Side-chain changes in a nanobody modelled against a DUF2288 domain-containing protein

Target, a DUF2288 domain-containing protein from Pseudomonadota (possibly a single domain of it): MSVDTAGLKGKESMEEEKAKILGETAQIPWKDLQPWFAKGAVVNVSPELNLVDVAYALSIDDKERFERWTDENTVGAVTDAQALEWFDSNASLWAVVVRPWILVQVPAVE

Starting binder, a 113-residue nanobody (VHH): QVQLQESGGGLVQPGGSLRLSCAASGTKGVIKLMGWYRQAPGKERELVASINSQGGTIYAESVEGRFTISRDNVKNTLYLQMNSLKPEDTAMYYCRDLEDRSWGQGTQVTVSS

The site comprised the target's helical residues Glu15, Glu16, Lys18, Ala19, Leu22, Gly23, Val52 and Asp53, strand residues Ala26, Gln27 and Trp94, and loop residues Thr25 and Asn50. The binder met it through CDR1, CDR2 and the framework. Numbering is sequential along each chain and follows no antibody scheme. All structures and binding changes were computed by a predictive model, not measured. Each trial altered the best design so far, the incumbent, and was compared with it.

Trial 1. N52Y was predicted to be strongly unfavorable for binding. The binder's Asn52, in CDR2, had hydrogen-bonded to the backbone of target Leu22 and Thr25 while resting against Leu22. With tyrosine, the complex could not be modelled reliably. The long ring probably could not reproduce the close backbone contacts of a short amide.

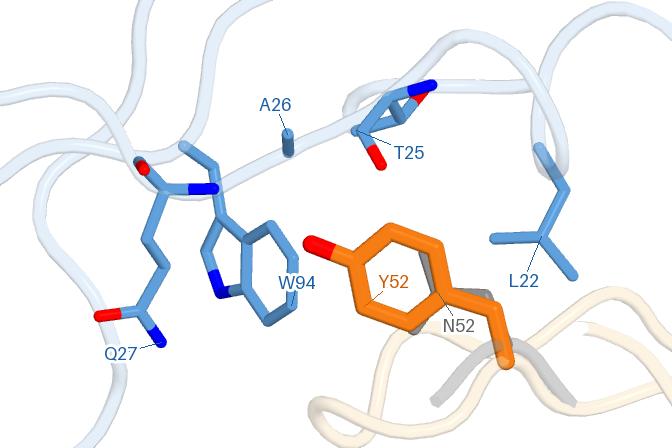
N52Y overlaid on the earlier pose near Leu22, Thr25 and Trp94, with the old side chain gray, the new one orange and target residues blue. Here and below, any dashes link polar atoms that lie close in one sampled model; the text goes by what most predictions agree on, which may be fewer bonds.

Trial 2. The binder was changed by I51F, and a severe impairment of binding was predicted. Ile51 in CDR2 had only grazed target Leu22, and the variant had no dependable placement. So marginal a contact does not explain the loss, although the larger ring may have disturbed the loop.

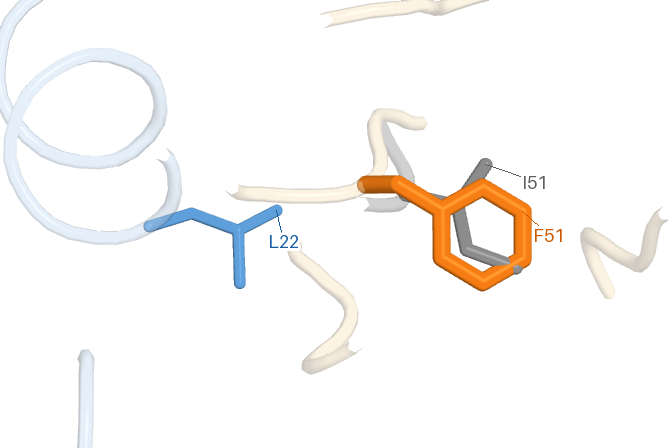
I51F overlaid on the earlier pose beside target Leu22.

Trial 3. The Q54Y variant was expected to associate far less readily than the incumbent. Gln54 in CDR2 had lain against target Ala26 and Trp94 and hydrogen-bonded to the backbone of Gln27. The variant's binding mode was uncertain, perhaps because a rigid ring could not put a polar group where the flexible amide had been.

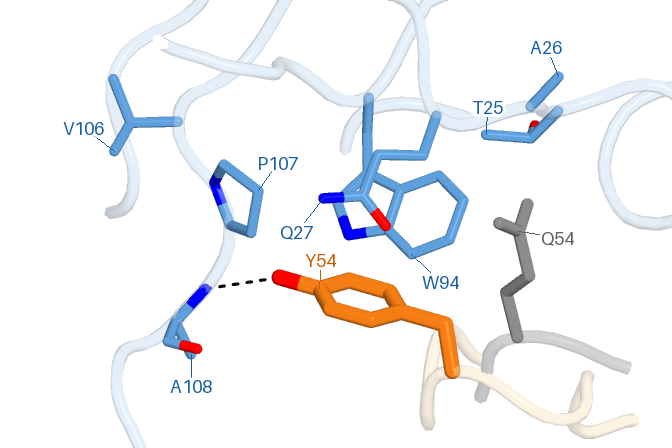
Q54Y with target Ala26, Gln27 and Trp94.

Trial 4. With Q54V, predicted affinity fell steeply. Valine is short and nonpolar, so it could not replace the hydrogen bond from Gln54 to the backbone of target Gln27, and again no trustworthy complex emerged. The failure of both a larger and a smaller residue suggested that the amide itself mattered.

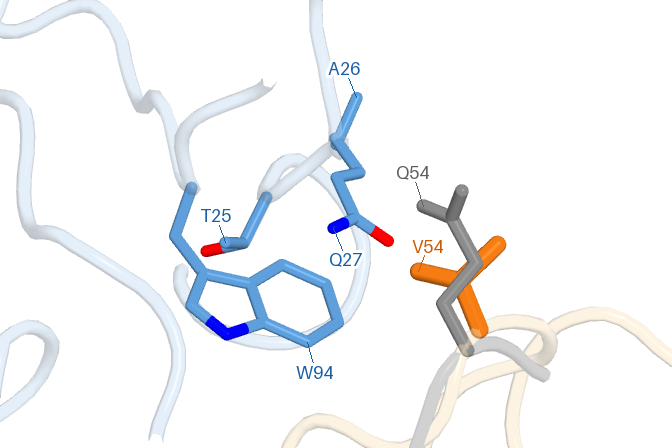
Q54V with target Ala26, Gln27 and Trp94.

Trial 5. The G56V variant was dropped, its modelled binding being much worse. Gly56 in CDR2 had made only faint contact with target Leu22 and Trp94, and the valine variant could not be positioned with certainty. Valine branches immediately next to the backbone, which this part of the loop may not have tolerated.

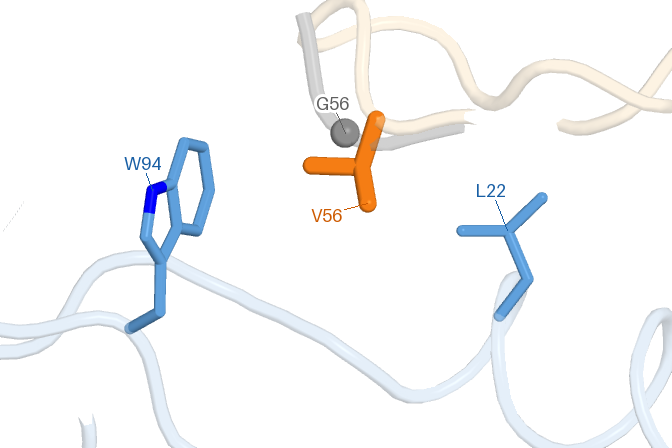
G56V with target Leu22 and Trp94.

Trial 6. The S50F/N52F pair severely compromised predicted affinity. In CDR2, Ser50 had sat at the edge of contact with target Ala19 and Leu22, while Asn52 had bonded to the backbone of Leu22 and Thr25. No reliable arrangement was found. Crowding and the loss of the amide were both plausible causes, and the two changes could not be separated.

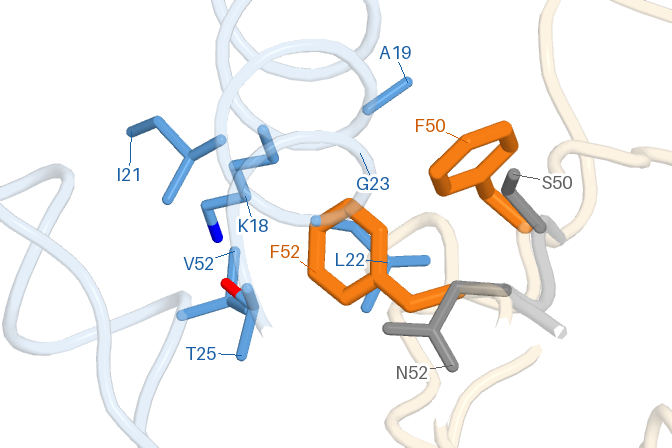
S50F/N52F overlaid on the earlier pose near target Ala19, Leu22 and Thr25.

Trial 7. G56W was computed to be highly unfavorable. It put the largest side chain where the binder's glycine had just brushed target Leu22 and Trp94, and the way the two chains met became uncertain. Despite the nonpolar surroundings, the indole was probably too big for the space.

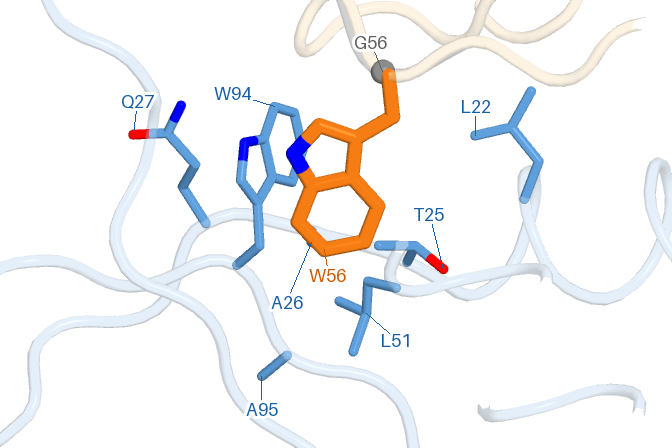
G56W overlaid on the earlier pose near target Leu22, Thr25 and Trp94.

Trial 8. After the change K32L, predicted binding was badly impaired. Lys32 in CDR1 had leaned on target Gly23 and hydrogen-bonded to its backbone, whereas the leucine variant gave no credible complex. Gly23 lies at the end of a helix, where exposed carbonyls generally suit a positively charged donor, and leucine may have failed for lack of one.

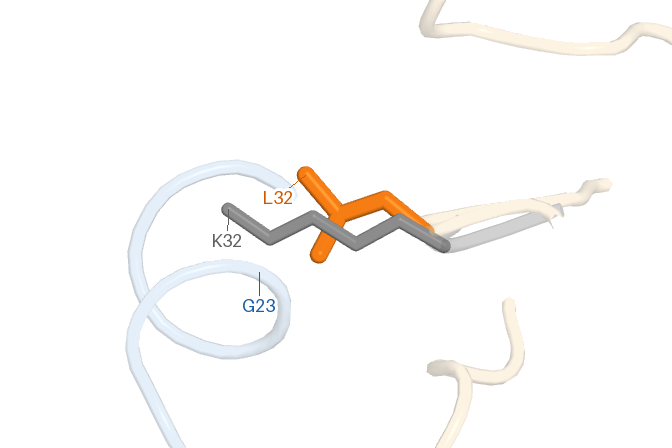
K32L overlaid on the earlier pose beside target Gly23.

Trial 9. The G56L variant was predicted to associate more readily, and it became the incumbent. Where glycine had hardly reached target Leu22 and Trp94, leucine settled against both and against Thr25. This came despite the loss of packing between binder Lys32 and target Gly23, and between binder Gln54 and target Ala26. Leucine branches farther out than valine and is smaller than tryptophan, which probably let it cover the nonpolar patch without straining the loop.

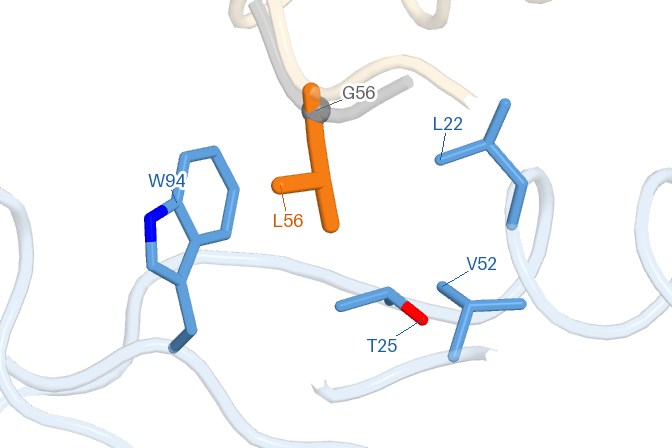
G56L with target Leu22, Thr25 and Trp94.

Trial 10. Where S50P/T57I was made, expected affinity dropped sharply. Both CDR2 residues had been in light contact, Ser50 with target Ala19 and Leu22, and Thr57 with target Leu22 and Asn50. The variant's placement was unreliable. Proline removes a backbone donor and isoleucine replaces a hydroxyl, so either could have altered the local structure.

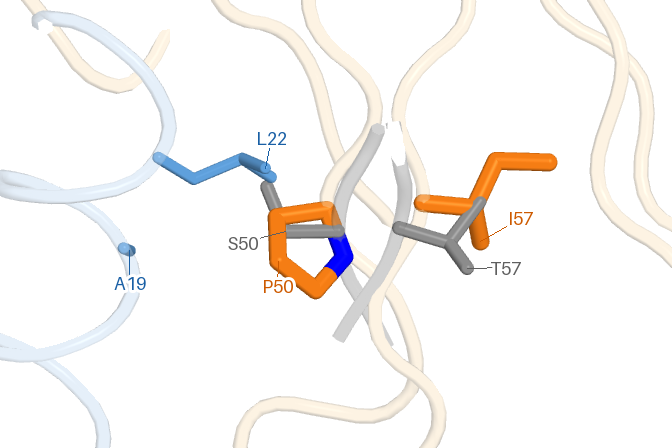
S50P/T57I with target Ala19 and Leu22.

Trial 11. The Q54F variant was set aside, with weaker predicted binding. Phenylalanine kept the contact that Gln54 had made with target Trp94 but lost the hydrogen bond to the Gln27 backbone. The binder's Asn52 also lost its bond to Thr25 and its Leu56 came away from Leu22, although its Leu33 gained contact with Ala19. Nonpolar contact apparently could not make up for the polar anchoring.

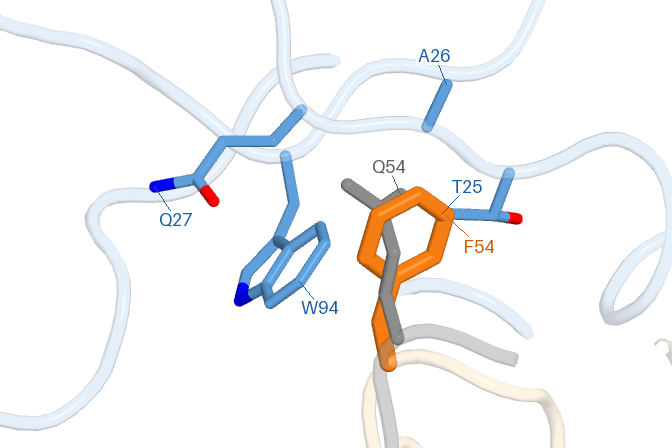
Q54F with target Thr25, Gln27 and Trp94.

Trial 12. The I58V change boosted predicted affinity and was carried forward. Ile58 in CDR2 had been seated against target Lys18, Ala19, Leu22 and Val52. Valine kept all of these except Ala19, which the binder's Leu33 in CDR1 now contacted. Removing a methyl group may have let the neighboring side chains fit the helix better while preserving the nonpolar contact.

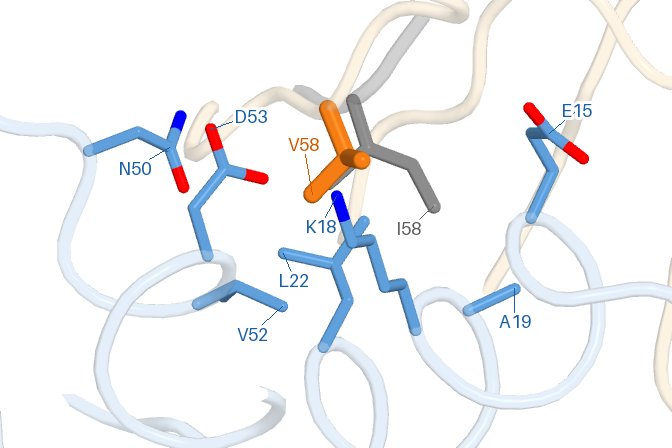
I58V with target Lys18, Ala19, Leu22 and Val52.

Trial 13. R101F was unfavorable for predicted binding. Neither the original arginine nor the phenylalanine at this CDR3 position made lasting contact with the target, so the contacts did not account for the result.

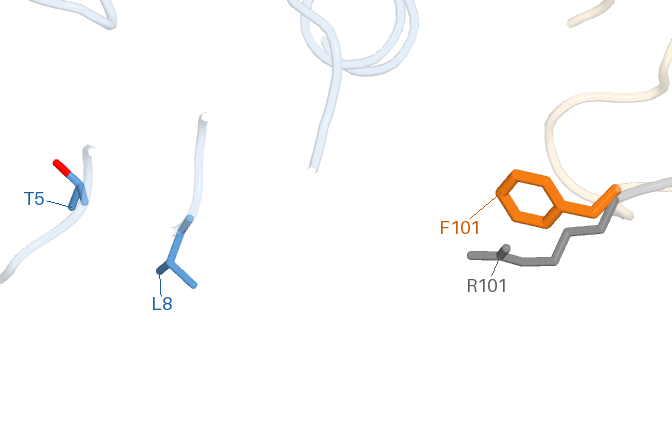
R101F with target Thr5 and Leu8.

Trial 14. The binder was changed by Y59L/R101G, predicted binding was enhanced, and the pair entered the incumbent. Tyr59 in CDR2 had had no persistent contact, and leucine came only just within reach of target Glu15. Position 101 remained off the interface as glycine. These contacts explained little, and neither change could be credited alone.

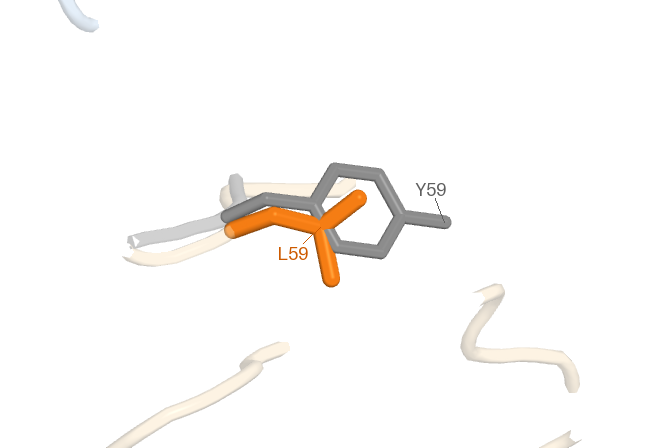
Y59L, with no target residue near enough to be drawn.

Trial 15. The N52Q/V58I variant was modelled as associating much less readily than the incumbent. Gln52 kept the contact with target Leu22 and the bond to the Thr25 backbone, and it reached Trp94, but it lost the bond to the Leu22 backbone. Ile58 retained Leu22 and Val52 but not Lys18. Binder Leu33 also left Ala19, and the backbone of binder Thr57 lost its hydrogen bond to target Asn50. The two longer side chains may together have displaced CDR2.

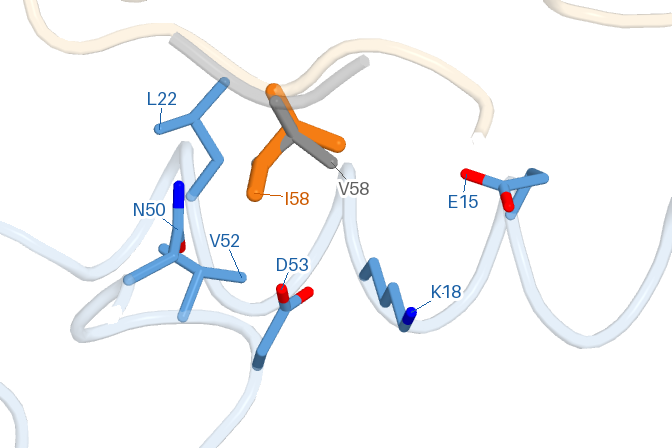
V58I with target Lys18, Leu22, Asn50 and Val52.

Trial 16. With N52I, predicted affinity declined steeply, and the complex could not be placed dependably. Isoleucine is near asparagine in size, but its side chain cannot hydrogen-bond to the backbone of target Leu22 or Thr25. This single change suggested that the position needed polarity as well as compactness.

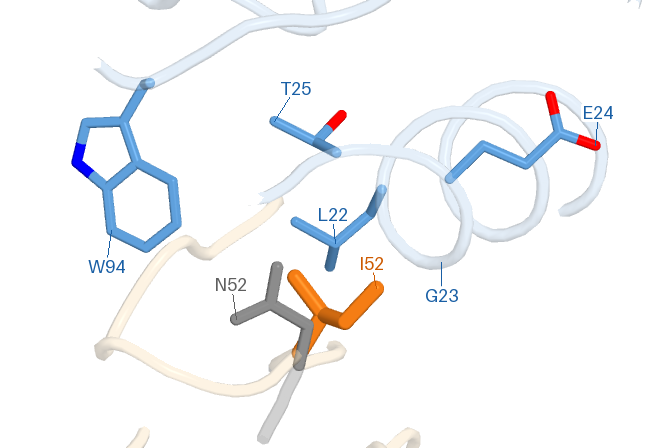
N52I overlaid on the earlier pose near target Leu22, Gly23 and Thr25.

Trial 17. The V58E/L98V variant was rejected, as its computed binding was far worse. Glu58 gave up valine's contacts with target Lys18, Leu22 and Val52, and although it hydrogen-bonded to Asn50, its charge lay close to the like charge of Asp53. In CDR3, Val98 lost leucine's slight contact with Ala19. Binder Gln54 regained Ala26, but the Thr57 bond to target Asn50 disappeared, as did the framework contacts of Leu47 with Glu16 and Ala60 with Glu15. Repulsion and lost nonpolar contact at position 58 were likely contributors, though that change was not tested alone.

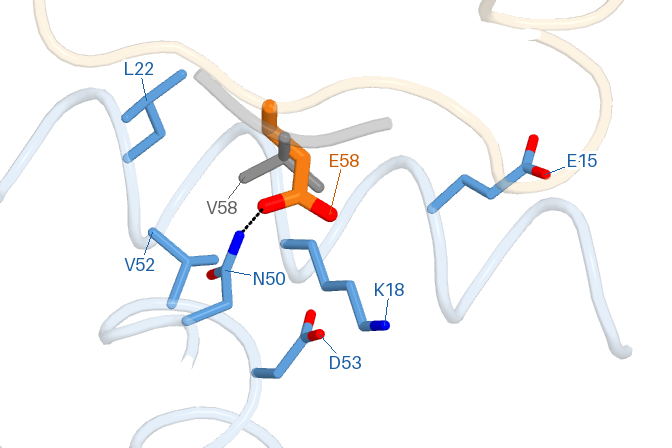
V58E with target Lys18, Leu22, Asn50, Val52 and Asp53.

Trial 18. The L56G reversion compromised predicted affinity. Leucine's firm contact with target Leu22, Thr25 and Trp94 shrank to a faint one with Leu22 and Trp94, and binder Leu33 lost Ala19. This supported the view that Leu56 still contributed after the later changes.

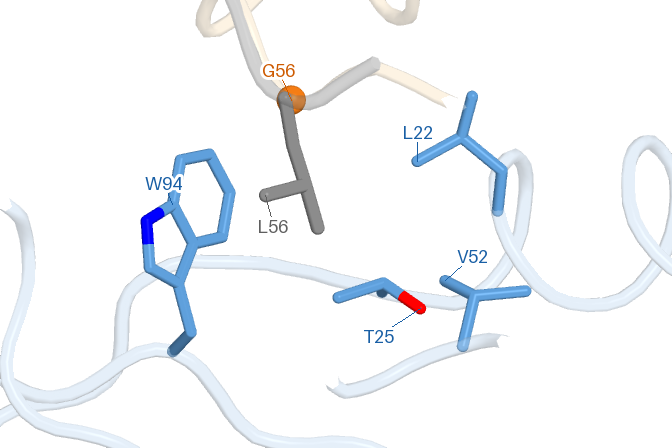
L56G with target Leu22, Thr25 and Trp94.

Trial 19. N52G/R96K was predicted to be unfavorable. Gly52 lost the hydrogen bonds to the backbone of target Leu22 and Thr25 and merely skimmed Leu22. In CDR3, Lys96 lacked arginine's marginal contact with Glu16, and in CDR1, Leu33 no longer met Ala19. The loss was milder than in the other trials at position 52, possibly because glycine crowded nothing, but the share of each change was unresolved.

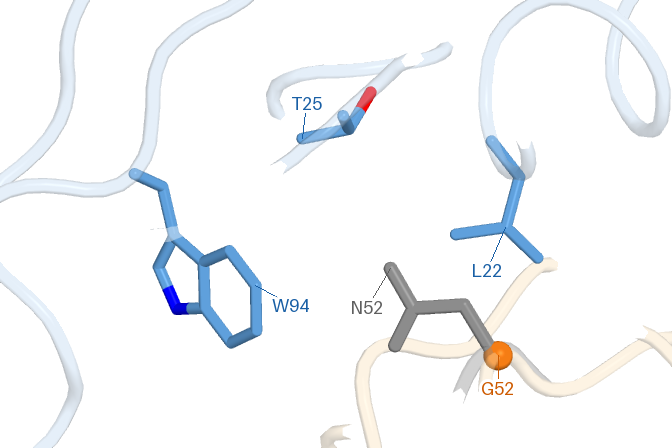
N52G with target Leu22, Thr25 and Trp94.

The best design overall was the incumbent from trial 14, carrying G56L/I58V/Y59L/R101G. It was predicted to bind far better than the starting nanobody, and its interface was modelled with confidence.

Final binder: QVQLQESGGGLVQPGGSLRLSCAASGTKGVIKLMGWYRQAPGKERELVASINSQGLTVLAESVEGRFTISRDNVKNTLYLQMNSLKPEDTAMYYCRDLEDGSWGQGTQVTVSS

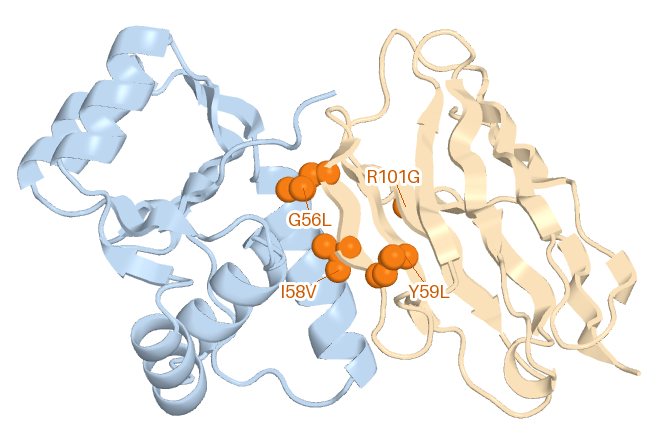
The final complex, with the target pale blue, the binder pale orange and the side chains that differ from the start as orange spheres.

For this target, the predictions favor moderately sized aliphatic side chains around Leu22. The binder's Leu56 covered target Leu22, Thr25 and Trp94, its Val58 met Lys18, Leu22 and Val52, and its Leu33 lay over Ala19, Leu22 and Gly23. They also favor polar groups that reach the target's backbone: the short amide of Asn52 for Leu22 and Thr25, and the longer amide of Gln54 for Gln27. Lysine was preferred to leucine at binder position 32, beside target Gly23. The interface was completed by hydrogen bonds from the binder's Thr57 backbone to target Asn50 and from its Tyr37 to Glu16, with framework Leu47 against Glu15 and Glu16 and Ala60 against Glu15. Leu59 and Gly101 were favored only as a pair, for unclear reasons.

The predictions argue against replacing either amide, against aromatic residues at binder positions 51, 52, 54 and 56, and against valine or glycine in place of Leu56. Less directly, they also disfavor a negative charge at binder position 58, next to the target's Asp53.